The residue to watch on this target is a tryptophan. It sits on a strand, with its broad aromatic side chain available to a partner and polar neighbors all around it. The target was a Big-1 domain-containing protein from Caldilineaceae, and the binder was a nanobody, a single antibody domain that makes contact mainly through three loops, CDR1, CDR2 and CDR3. Everything that follows, the structures and the verdicts alike, came out of computation; nothing was measured at the bench.

The target, as modelled: MVTIEVVGRDGRGITGADVQISWSNWTHSTGRTDRNGRVSWNVSGGAGTVYVEGSKVYDGSIWDTVRVHAG

The nanobody we started from: EVQLVESGGGLVQPGGSLRLSCAASGRTDNFLEIGWYRQAPGKGRELVAGIKVAGGEIGYADSVKGRFTISRDNAKNTLYLQMNSLRPEDTAVYYCAFIPLFTSYDRDDDYTYWGQGTLVTVSS

Folding the sequences together gives this model.
């Protein structure tokens, strides 16, 4: 299971943010953050690129939980 | 929104070549990935070749590496697949796909724009 946590500048989770992961194996994960700023998928993880609201925020290894900053 | 129209399919002998085109109209940007998929009889749909739009990374299925080339003409908003050294196992309906950077909450899964498909038959 992979979780993305989207936080703002104050470190608080951002609710309702659109999150997409473009995986290196050419699959995709798409979802929207909950009230704690988290969204999860039942996938193994690996290399990929994370987009929040259409902006690239992370590129690299994605295992378990990755925290990213909006903006 | 995006409308996709594929063309270029047909009947060809083994060893032959075909060039598929996918003309896109409407939305011209904000795509995550664009590519070609195919579905052979009795099989699931599989990625053939793709372009990750942000970085320009190109990927191919192992079964087509060295034989197929994906390309894009941004001025014409058209995606191409050059297929060389065709084999009977390449027989399938080929679809282009444009994956938006955003998805609509009106659906439970990723919202991908698909063309109608173009049939490629490789037979002697």
């Amino acid at each position: 299971m992979v979780t993305i946590e989207v936080v703002g500048r104050d470190g608080r989770g951002i609710t309702g943010a659109d999150v997409q992961i473009s995986w290196s194996n050419w699959t995709h994960s798409t979802g929207r953050t909950d009230r704690n700023g988290r969204v999860s998928w039942n996938v193994s993880g690996g290399a990929g690129t994370v987009y929040v609201e259409g902006s690239k925020v992370y590129d690299g290894s994605i295992w378990d939980t990755v925290r990213v900053h909006a903006g | 929104e995006v409308q996709l129209v594929e063309s270029g399919g047909g009947l060809v002998q083994p060893g032959g070549s075909l060039r598929l085109s996918c003309a896109a109209s409407g939305r011209t940007d904000n795509f995550l990935e664009i590519g070609w998929y195919r579905q052979a009889p009795g099989k699931g749909r599989e990625l053939v070749a793709g372009i990750k739009v942000a970085g320009g990374e190109i990927g191919y299925a192992d079964s087509v590496k060295g034989r197929f080339t994906i390309s894009r003409d941004n001025a014409k908003n058209t995606l191409y697949l050059q297929m060389n050294s065709l084999r009977p196992e390449d027989t399938a309906v080929y679809y282009c796909a444009f994956i938006p950077l955003f998805t609509s909450y009106d659906r439970d899964d990723d919202y991908t724009y698909w063309g109608q498909g173009t049939l490629v038959t490789v037979s002697s």

Numbers run straight along each chain as shown, so they won't match the usual antibody schemes. The tryptophan is the target's Trp26. In the starting model, four binder residues lay against it: glutamate 33 in CDR1, leucine 47 in the framework, and lysine 52 and glutamate 57 in CDR2. Glutamate 33 also hydrogen-bonded to the target's Ser22 and His28. Lysine 52 hydrogen-bonded to Ser22 and to the backbone of Trp23. Leucine 32 in CDR1 rested on Ser22 and Tyr51, and CDR3 covered the other side of the site, where leucine 101 met Tyr51 and Gly54.

Each trial made one or two swaps in the best design so far, and was compared with that design.

## Trial 1: positions 54 and 106

The first trial made two swaps, alanine 54 to glutamate in CDR2 and aspartate 106 to tyrosine in CDR3. Computed for the pair: tighter binding to the target. Alanine 54 had only grazed the target's Tyr51, while glutamate 54 formed a hydrogen bond with it. Position 106 had no lasting contact before or after. The new hydrogen bond probably helped, since alanine's side chain cannot make one, but the two swaps were never separated. Both were carried forward.

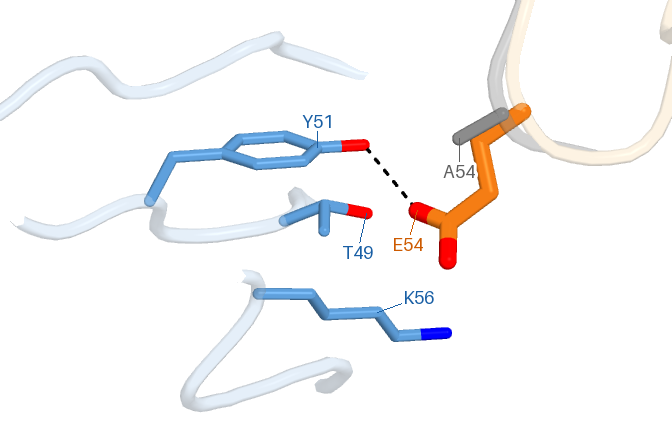
Alanine 54 to glutamate near the target's Thr49, Tyr51 and Lys56, with the old side chain in gray, the new one in orange and the target in blue. Only one of the repeated predictions is pictured each time, with dashes for its possible hydrogen bonds; some don't hold up in repeat predictions, and the text doesn't count them.

## Trial 2: positions 59 and 101

Next came glycine 59 to arginine in CDR2 and leucine 101 to tyrosine in CDR3. With both introduced, binding to the target was predicted to weaken. Arginine 59 gained contact with Trp26 and a hydrogen bond to the backbone of Ser24, and tyrosine 101 kept leucine's contacts with Tyr51 and Gly54. Elsewhere, though, lysine 52 lost its hydrogen bonds to Ser22 and Trp23, and leucine 32 lost Ser22. The likely reading is that the new contacts didn't repay those losses. The best design so far stayed as it was.

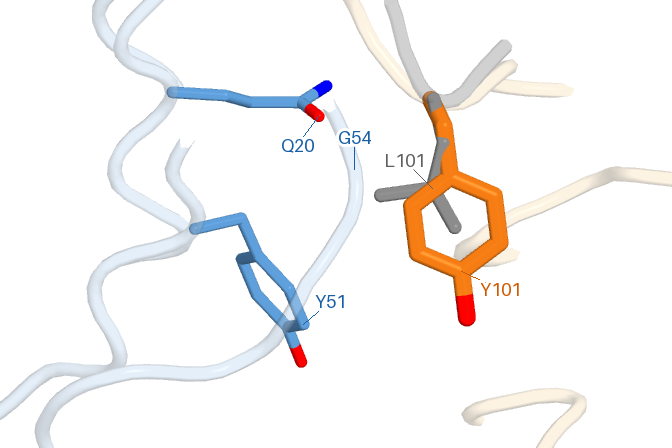
Leucine 101 to tyrosine, beside the target's Gln20, Tyr51 and Gly54.

## Trial 3: positions 54 and 99

This trial paired glutamate 54 to phenylalanine with isoleucine 99 to arginine, the latter in CDR3. Carrying both, the binder was expected to attach to the target much less firmly. Phenylalanine 54 still lay against Tyr51, but the hydrogen bond was gone. Arginine 99 touched His28, as isoleucine had. Losing a polar partner for Tyr51 may explain part of the drop; the pair leaves the shares unknown. Neither swap was kept.

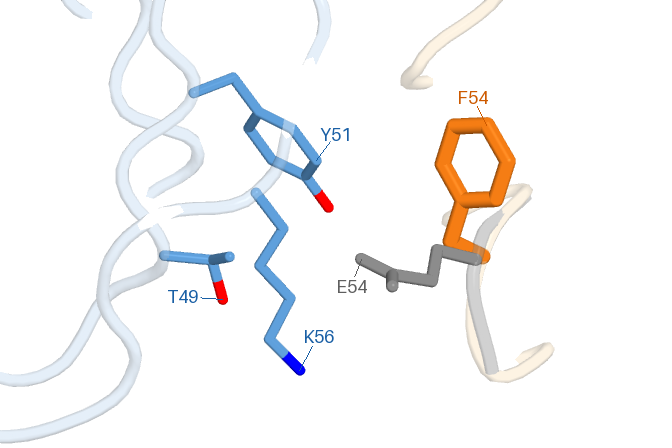
Glutamate 54 to phenylalanine, near the target's Thr49, Tyr51 and Lys56.

## Trial 4: position 54 alone

Here glutamate 54 to glycine was the only swap. With it in place, the binder was predicted to underperform the best design so far. Glycine has no side chain to offer, so the hydrogen bond to Tyr51 disappeared and only slight contact remained. Because nothing else was changed, this trial isolates the position: the model favored glutamate over glycine here, and the lost hydrogen bond is the natural explanation. Glutamate 54 stayed.

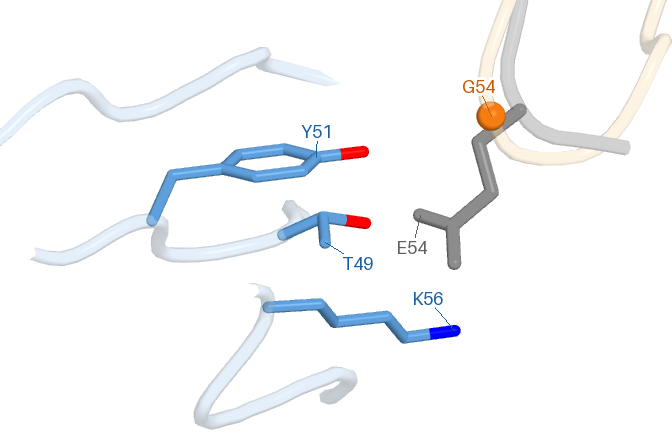
Glutamate 54 to glycine, near the target's Thr49, Tyr51 and Lys56.

## Trial 5: positions 50 and 107

Two swaps again: glycine 50 to arginine in CDR2 and arginine 107 to tyrosine in CDR3. One would expect this variant, compared with the best design so far, to bind the target much more weakly. Glycine 50 had made only slight contact with Trp26. Arginine 107 had formed a salt bridge with the target's Asp18 and lain along Arg32, despite the like charges. Tyrosine can't replace that salt bridge, which may have mattered. The variant's predicted placement was too uncertain to read new contacts from, so the two swaps can't be told apart. Both were dropped.

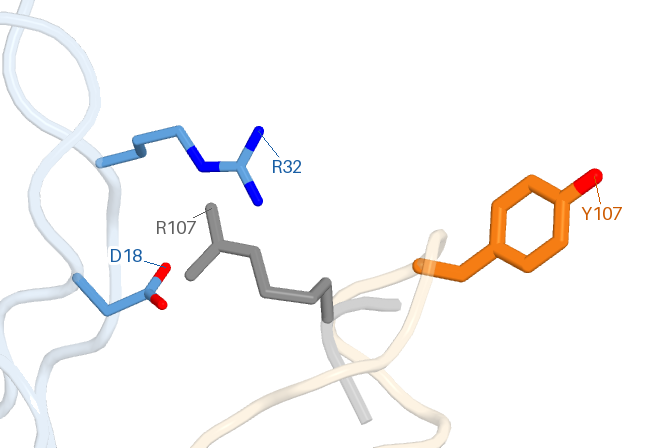
Arginine 107 to tyrosine, near the target's Asp18 and Arg32, with the variant laid onto the earlier design's pose.

## Trial 6: position 50 alone

Glycine 50 came up again, this time to glutamine and on its own. Computed for this swap: weaker binding to the target. Glutamine 50 did settle against Trp26, where glycine had scarcely reached. In the same model, glutamate 33 lost its own contact with that tryptophan. A plausible inference is that the bulkier side chain took up room glutamate 33 had been using. The glycine was retained.

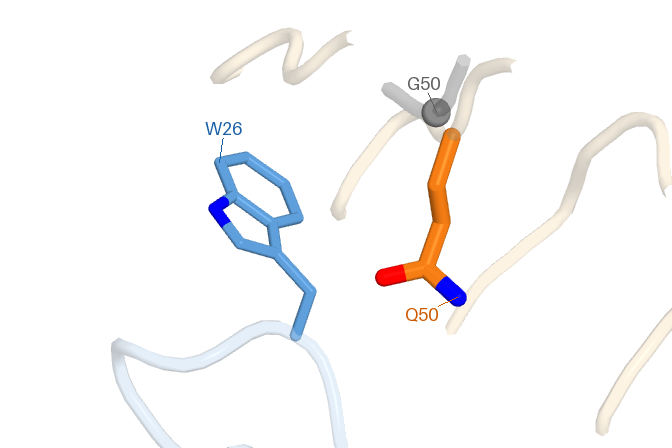
Glycine 50 to glutamine, beside the target's Trp26.

## Trial 7: positions 55 and 102

This trial swapped glycine 55 to serine in CDR2 and phenylalanine 102 to leucine in CDR3. With the two introduced, binding to the target was predicted to improve. Serine 55 made no lasting contact, and neither had glycine. Leucine 102 gave up phenylalanine's contact with Thr30, but kept Asp18 and Gln20, along with the backbone hydrogen bond to Gln20. It also gained a backbone-to-backbone hydrogen bond with Gly54. Nearby, glutamate 54 now formed a salt bridge with the target's Lys56, a sensible match of opposite charges. The gain can't be assigned to either swap. Both joined the best design so far.

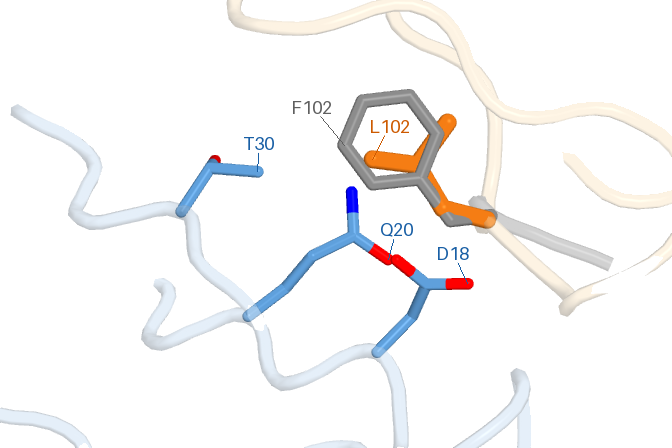
Phenylalanine 102 to leucine, near the target's Asp18, Gln20 and Thr30.

## Trial 8: positions 33 and 103

Glutamate 33 to leucine in CDR1 was tried together with threonine 103 to valine in CDR3. Carrying them, the binder was predicted to attach to the target less firmly. Leucine 33 still rested on Trp26, but glutamate's hydrogen bond to His28 was lost. Valine 103 kept only faint contact with Glu53 and Gly54, where threonine had sat firmly against Glu53. Lysine 52 also lost its hydrogen bond to Ser22. Swapping polar side chains for greasy ones probably cost the binder some polar pairing, though the shares remain open. Neither swap was carried forward.

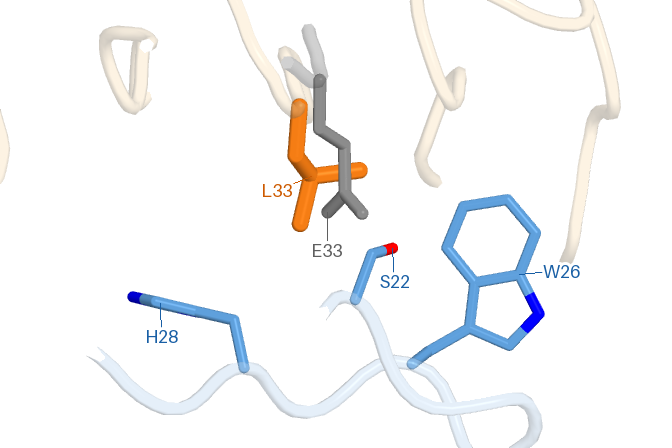
Glutamate 33 to leucine, near the target's Ser22, Trp26 and His28.

## Trial 9: positions 52 and 108

Lysine 52 to arginine in CDR2 went in with aspartate 108 to glycine in CDR3. With both in place, the binder was predicted to roughly match the best design so far. Arginine 52 reproduced every contact lysine had made: the hydrogen bonds to Ser22 and the backbone of Trp23, and the contact with Trp26. Position 108 had no lasting contact either way. Arginine and lysine are both long and positively charged, which fits the even result. The best design so far was left unchanged.

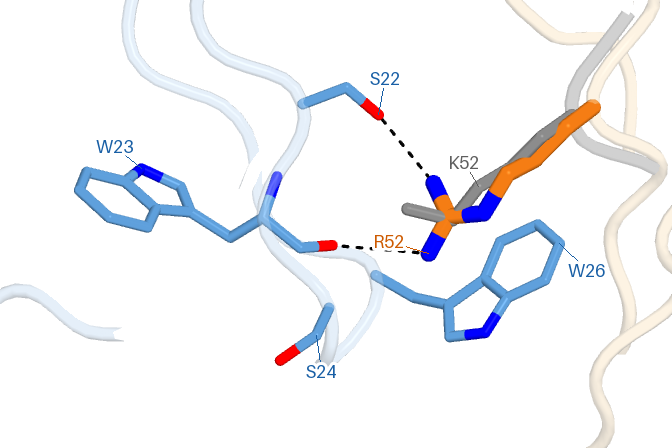
Lysine 52 to arginine, near the target's Ser22, Trp23, Ser24 and Trp26.

## Trial 10: position 109

A single swap followed, aspartate 109 to glutamate in CDR3. One would expect this variant, compared with the best design so far, to bind the target about as tightly. Neither side chain held a lasting contact with the target. The swap kept the negative charge and added only a little length, so a flat result is unsurprising. Aspartate remained.

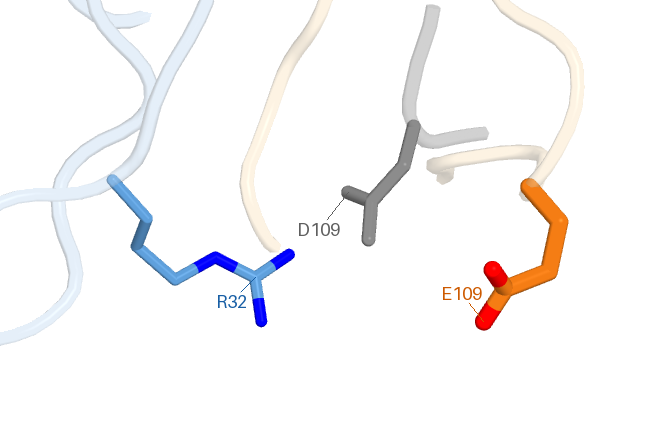
Aspartate 109 to glutamate, with the target's Arg32 nearby.

## Trial 11: positions 102 and 107

Leucine 102 to isoleucine was paired with arginine 107 to asparagine, both in CDR3. Computed for the pair: about the same binding to the target. Isoleucine 102 kept leucine's full set of contacts with Asp18, Gln20 and Gly54, as its similar size and greasiness might suggest. Asparagine 107 lost arginine's contacts with Asp18 and Arg32, yet the prediction hardly moved, and the contacts don't say why. The swaps were not kept.

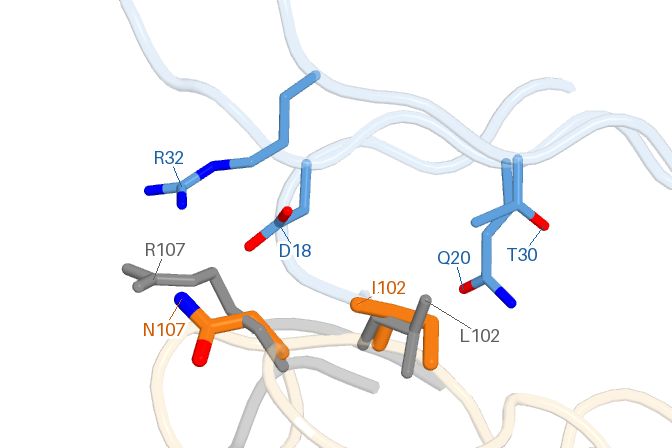
Leucine 102 to isoleucine and arginine 107 to asparagine, near the target's Asp18, Gln20, Thr30 and Arg32.

## Trial 12: positions 59 and 110

Glycine 59 to serine in CDR2 came with aspartate 110 to phenylalanine in CDR3. With both introduced, binding to the target was predicted to weaken a great deal. The contacts offer no explanation. Serine 59 sat more fully against Trp26 than glycine had, and position 110 made no lasting contact before or after. Which swap did the harm is equally unclear. Both were set aside.

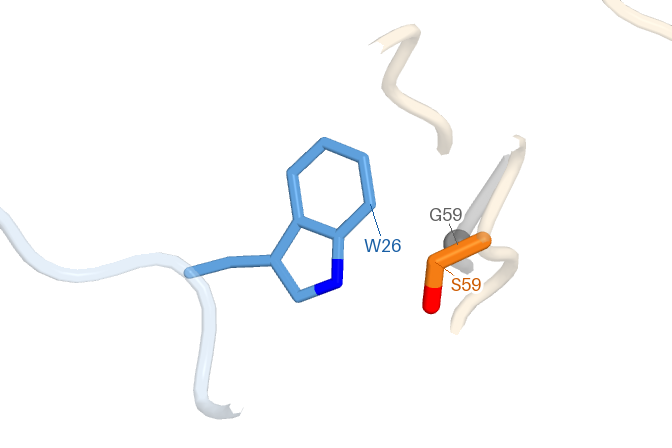
Glycine 59 to serine, beside the target's Trp26.

## Trial 13: position 110 alone

Position 110 returned by itself, aspartate to proline. Carrying this swap, the binder was predicted to attach to the target more firmly. Neither residue held a lasting contact with the target, so the benefit, if real, was indirect. Proline restricts the backbone, and it may have helped CDR3 hold a useful shape; that is an inference, not something the contacts show. Proline 110 was carried forward.

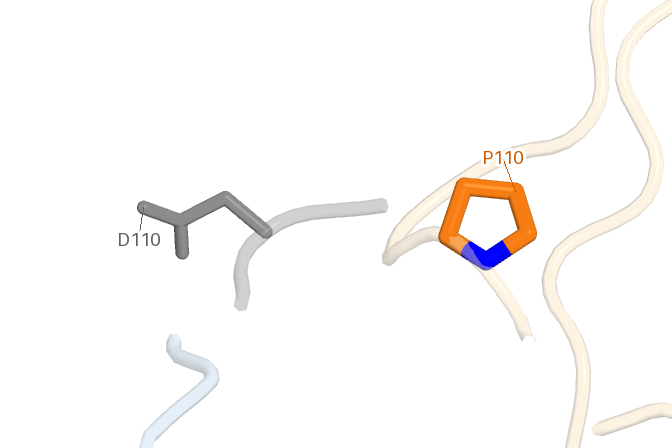
Aspartate 110 to proline, with the old binder laid onto the new pose and no target residue close enough to draw.

## Trial 14: position 111

Next was tyrosine 111 to tryptophan in CDR3. With it in place, the binder was predicted to do about as well as the best design so far. Tyrosine had rested on the target's Thr30, and tryptophan did the same. One large aromatic ring stood in for another, which probably accounts for the level result. Tyrosine stayed in the design.

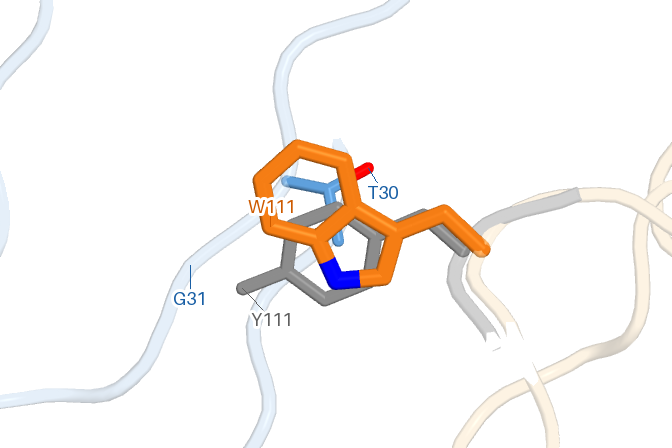
Tyrosine 111 to tryptophan, near the target's Thr30 and Gly31.

## Trial 15: positions 51 and 107

Isoleucine 51 to arginine in CDR2 was combined with arginine 107 to asparagine. One would expect this variant, compared with the best design so far, to bind the target more weakly. Position 51 only skimmed Trp26 in either form. Arginine 107 had more to lose: a salt bridge with Asp18, a hydrogen bond to the backbone of Gly16 and contact with Arg32, none of which asparagine kept. Tyrosine 111 also lost Thr30, while glutamate 33 gained a hydrogen bond to Ser22. The missing salt bridge may have contributed, but arginine 51 can't be ruled out. Neither swap was kept.

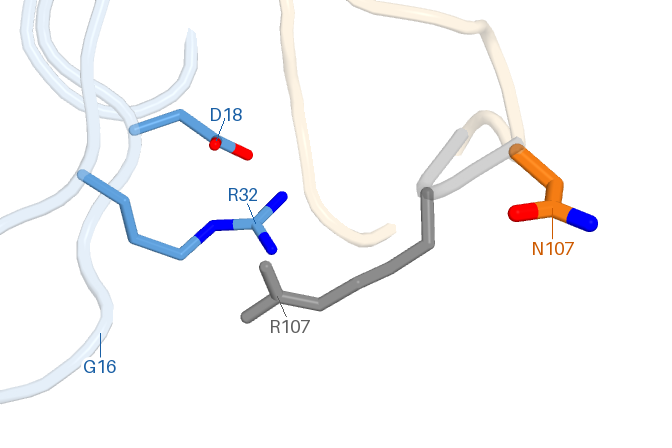
Arginine 107 to asparagine, near the target's Gly16, Asp18 and Arg32.

## Trial 16: positions 32 and 59

Leucine 32 to isoleucine in CDR1 was tried with glycine 59 to aspartate. Computed for the two: much weaker binding to the target. Isoleucine 32 held on to Tyr51 but lost leucine's contacts with Gln20 and Ser22. Aspartate 59 gained contact with Trp26, and glutamate 33 gained a hydrogen bond to Ser22. The narrower reach of isoleucine 32 may be part of the reason, though the pairing hides how much. The best design so far stood.

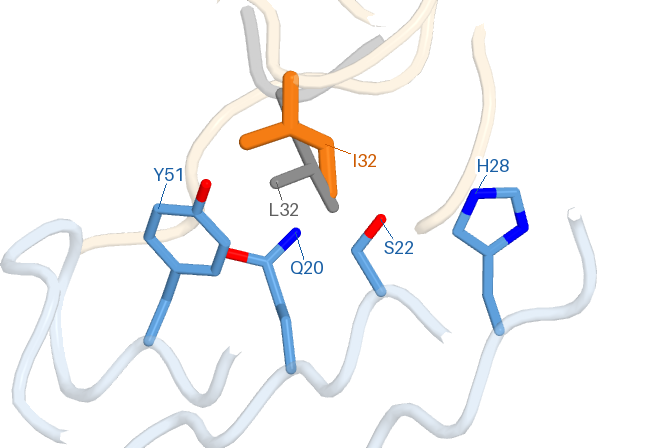
Leucine 32 to isoleucine, near the target's Gln20, Ser22, His28 and Tyr51.

## Trial 17: positions 32 and 102

Leucine 32 to isoleucine appeared again, now with leucine 102 back to phenylalanine. With both introduced, binding to the target was predicted to weaken greatly. Isoleucine 32 again kept only Tyr51. Phenylalanine 102 recovered Thr30 but lost the backbone hydrogen bond with Gly54. Reduced contact from position 32 is a fair suspicion, since it recurred here, but this trial didn't isolate it either. Both leucines stayed.

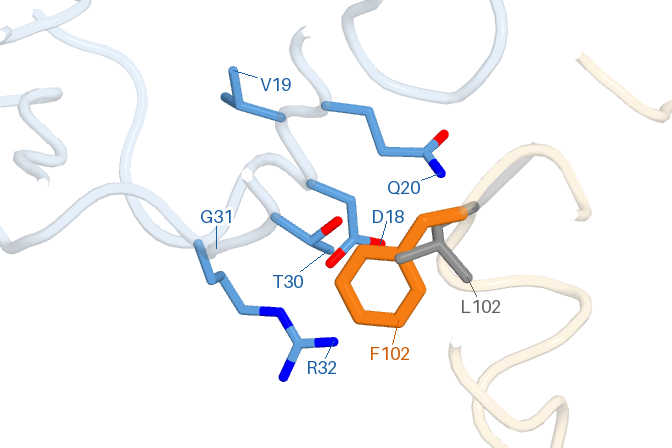
Leucine 102 to phenylalanine, near the target's Asp18, Gln20, Thr30 and Arg32.

## Trial 18: position 33 alone

Glutamate 33 to valine was the only swap this time. Carrying it, the binder was predicted to attach to the target less firmly. Valine 33 touched both Trp26 and His28, but its side chain can't hydrogen-bond, so glutamate's bond to His28 was gone. That loss is the likeliest reason, given that contact with the tryptophan survived. Glutamate was kept.

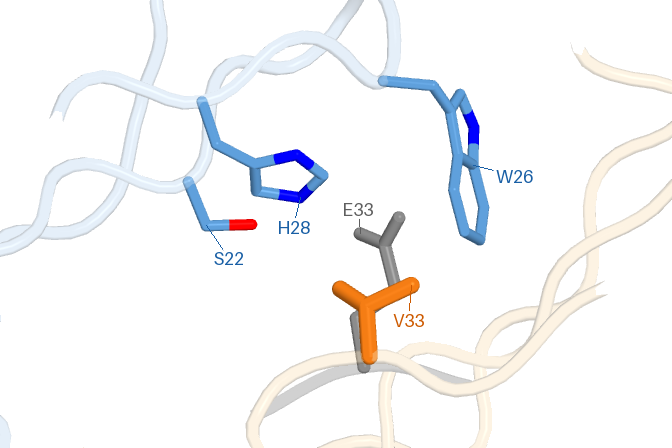
Glutamate 33 to valine, near the target's Ser22, Trp26 and His28.

## Trial 19: position 52 alone

The last trial took lysine 52 to arginine by itself. With it in place, the binder was predicted to perform about as well as the best design so far. Arginine again matched lysine's contacts with Ser22, Trp23 and Trp26, and leucine 32's lost contact with Gln20 made no clear difference. The shared positive charge and length likely explain the match. Lysine remained.

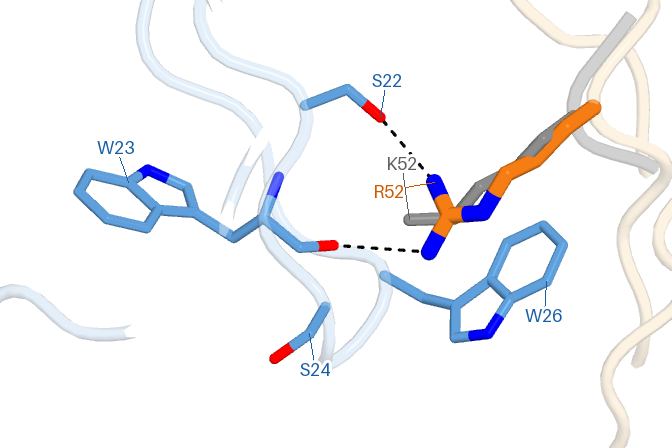
Lysine 52 to arginine, near the target's Ser22, Trp23, Ser24 and Trp26.

## Where the design ended up

The overall best was the design from trial 13, predicted to bind far better than the starting nanobody. It carried glutamate 54, serine 55, leucine 102, tyrosine 106 and proline 110.

The final nanobody: EVQLVESGGGLVQPGGSLRLSCAASGRTDNFLEIGWYRQAPGKGRELVAGIKVESGEIGYADSVKGRFTISRDNAKNTLYLQMNSLRPEDTAVYYCAFIPLLTSYYRDDPYTYWGQGTLVTVSS

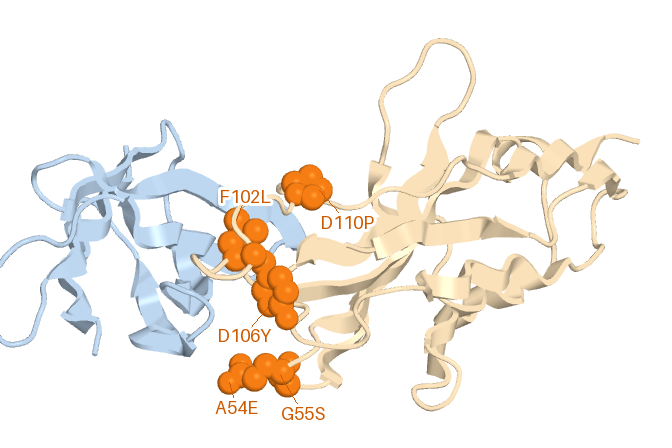
The whole final complex, with the target in pale blue, the binder in pale orange and the side chains that differ from the start as orange spheres.

## What this target wants from a binder

The predictions favored a binder that met Trp26 while also satisfying the polar groups around it. At position 33 that meant glutamate, which touched the tryptophan and hydrogen-bonded to His28; valine alone did worse, and leucine did worse in a pair. Position 52 wanted a long, positively charged side chain, and lysine and arginine served about equally. Position 54 favored glutamate, facing Tyr51 and Lys56.

Greasy contacts had their place too. Leucine 32 spanned Gln20, Ser22 and Tyr51, and both pairs containing isoleucine there were predicted much worse. At 102, leucine and isoleucine looked interchangeable, and phenylalanine may be less suitable, though every comparison there involved a second swap. An aromatic residue at 111 suited Thr30. Arginine 107 could pair with Asp18, but the evidence that it is needed was mixed.

As for what to avoid, the predictions advised against filling position 50 with glutamine, even though it touched Trp26. Larger residues at 59 also gained contact there, and every pair containing one fell, so glycine looks the safer choice, with some doubt. More contact with the tryptophan was not enough by itself. Proline 110 adds a last lesson: a residue that never touches the target can still shift the prediction.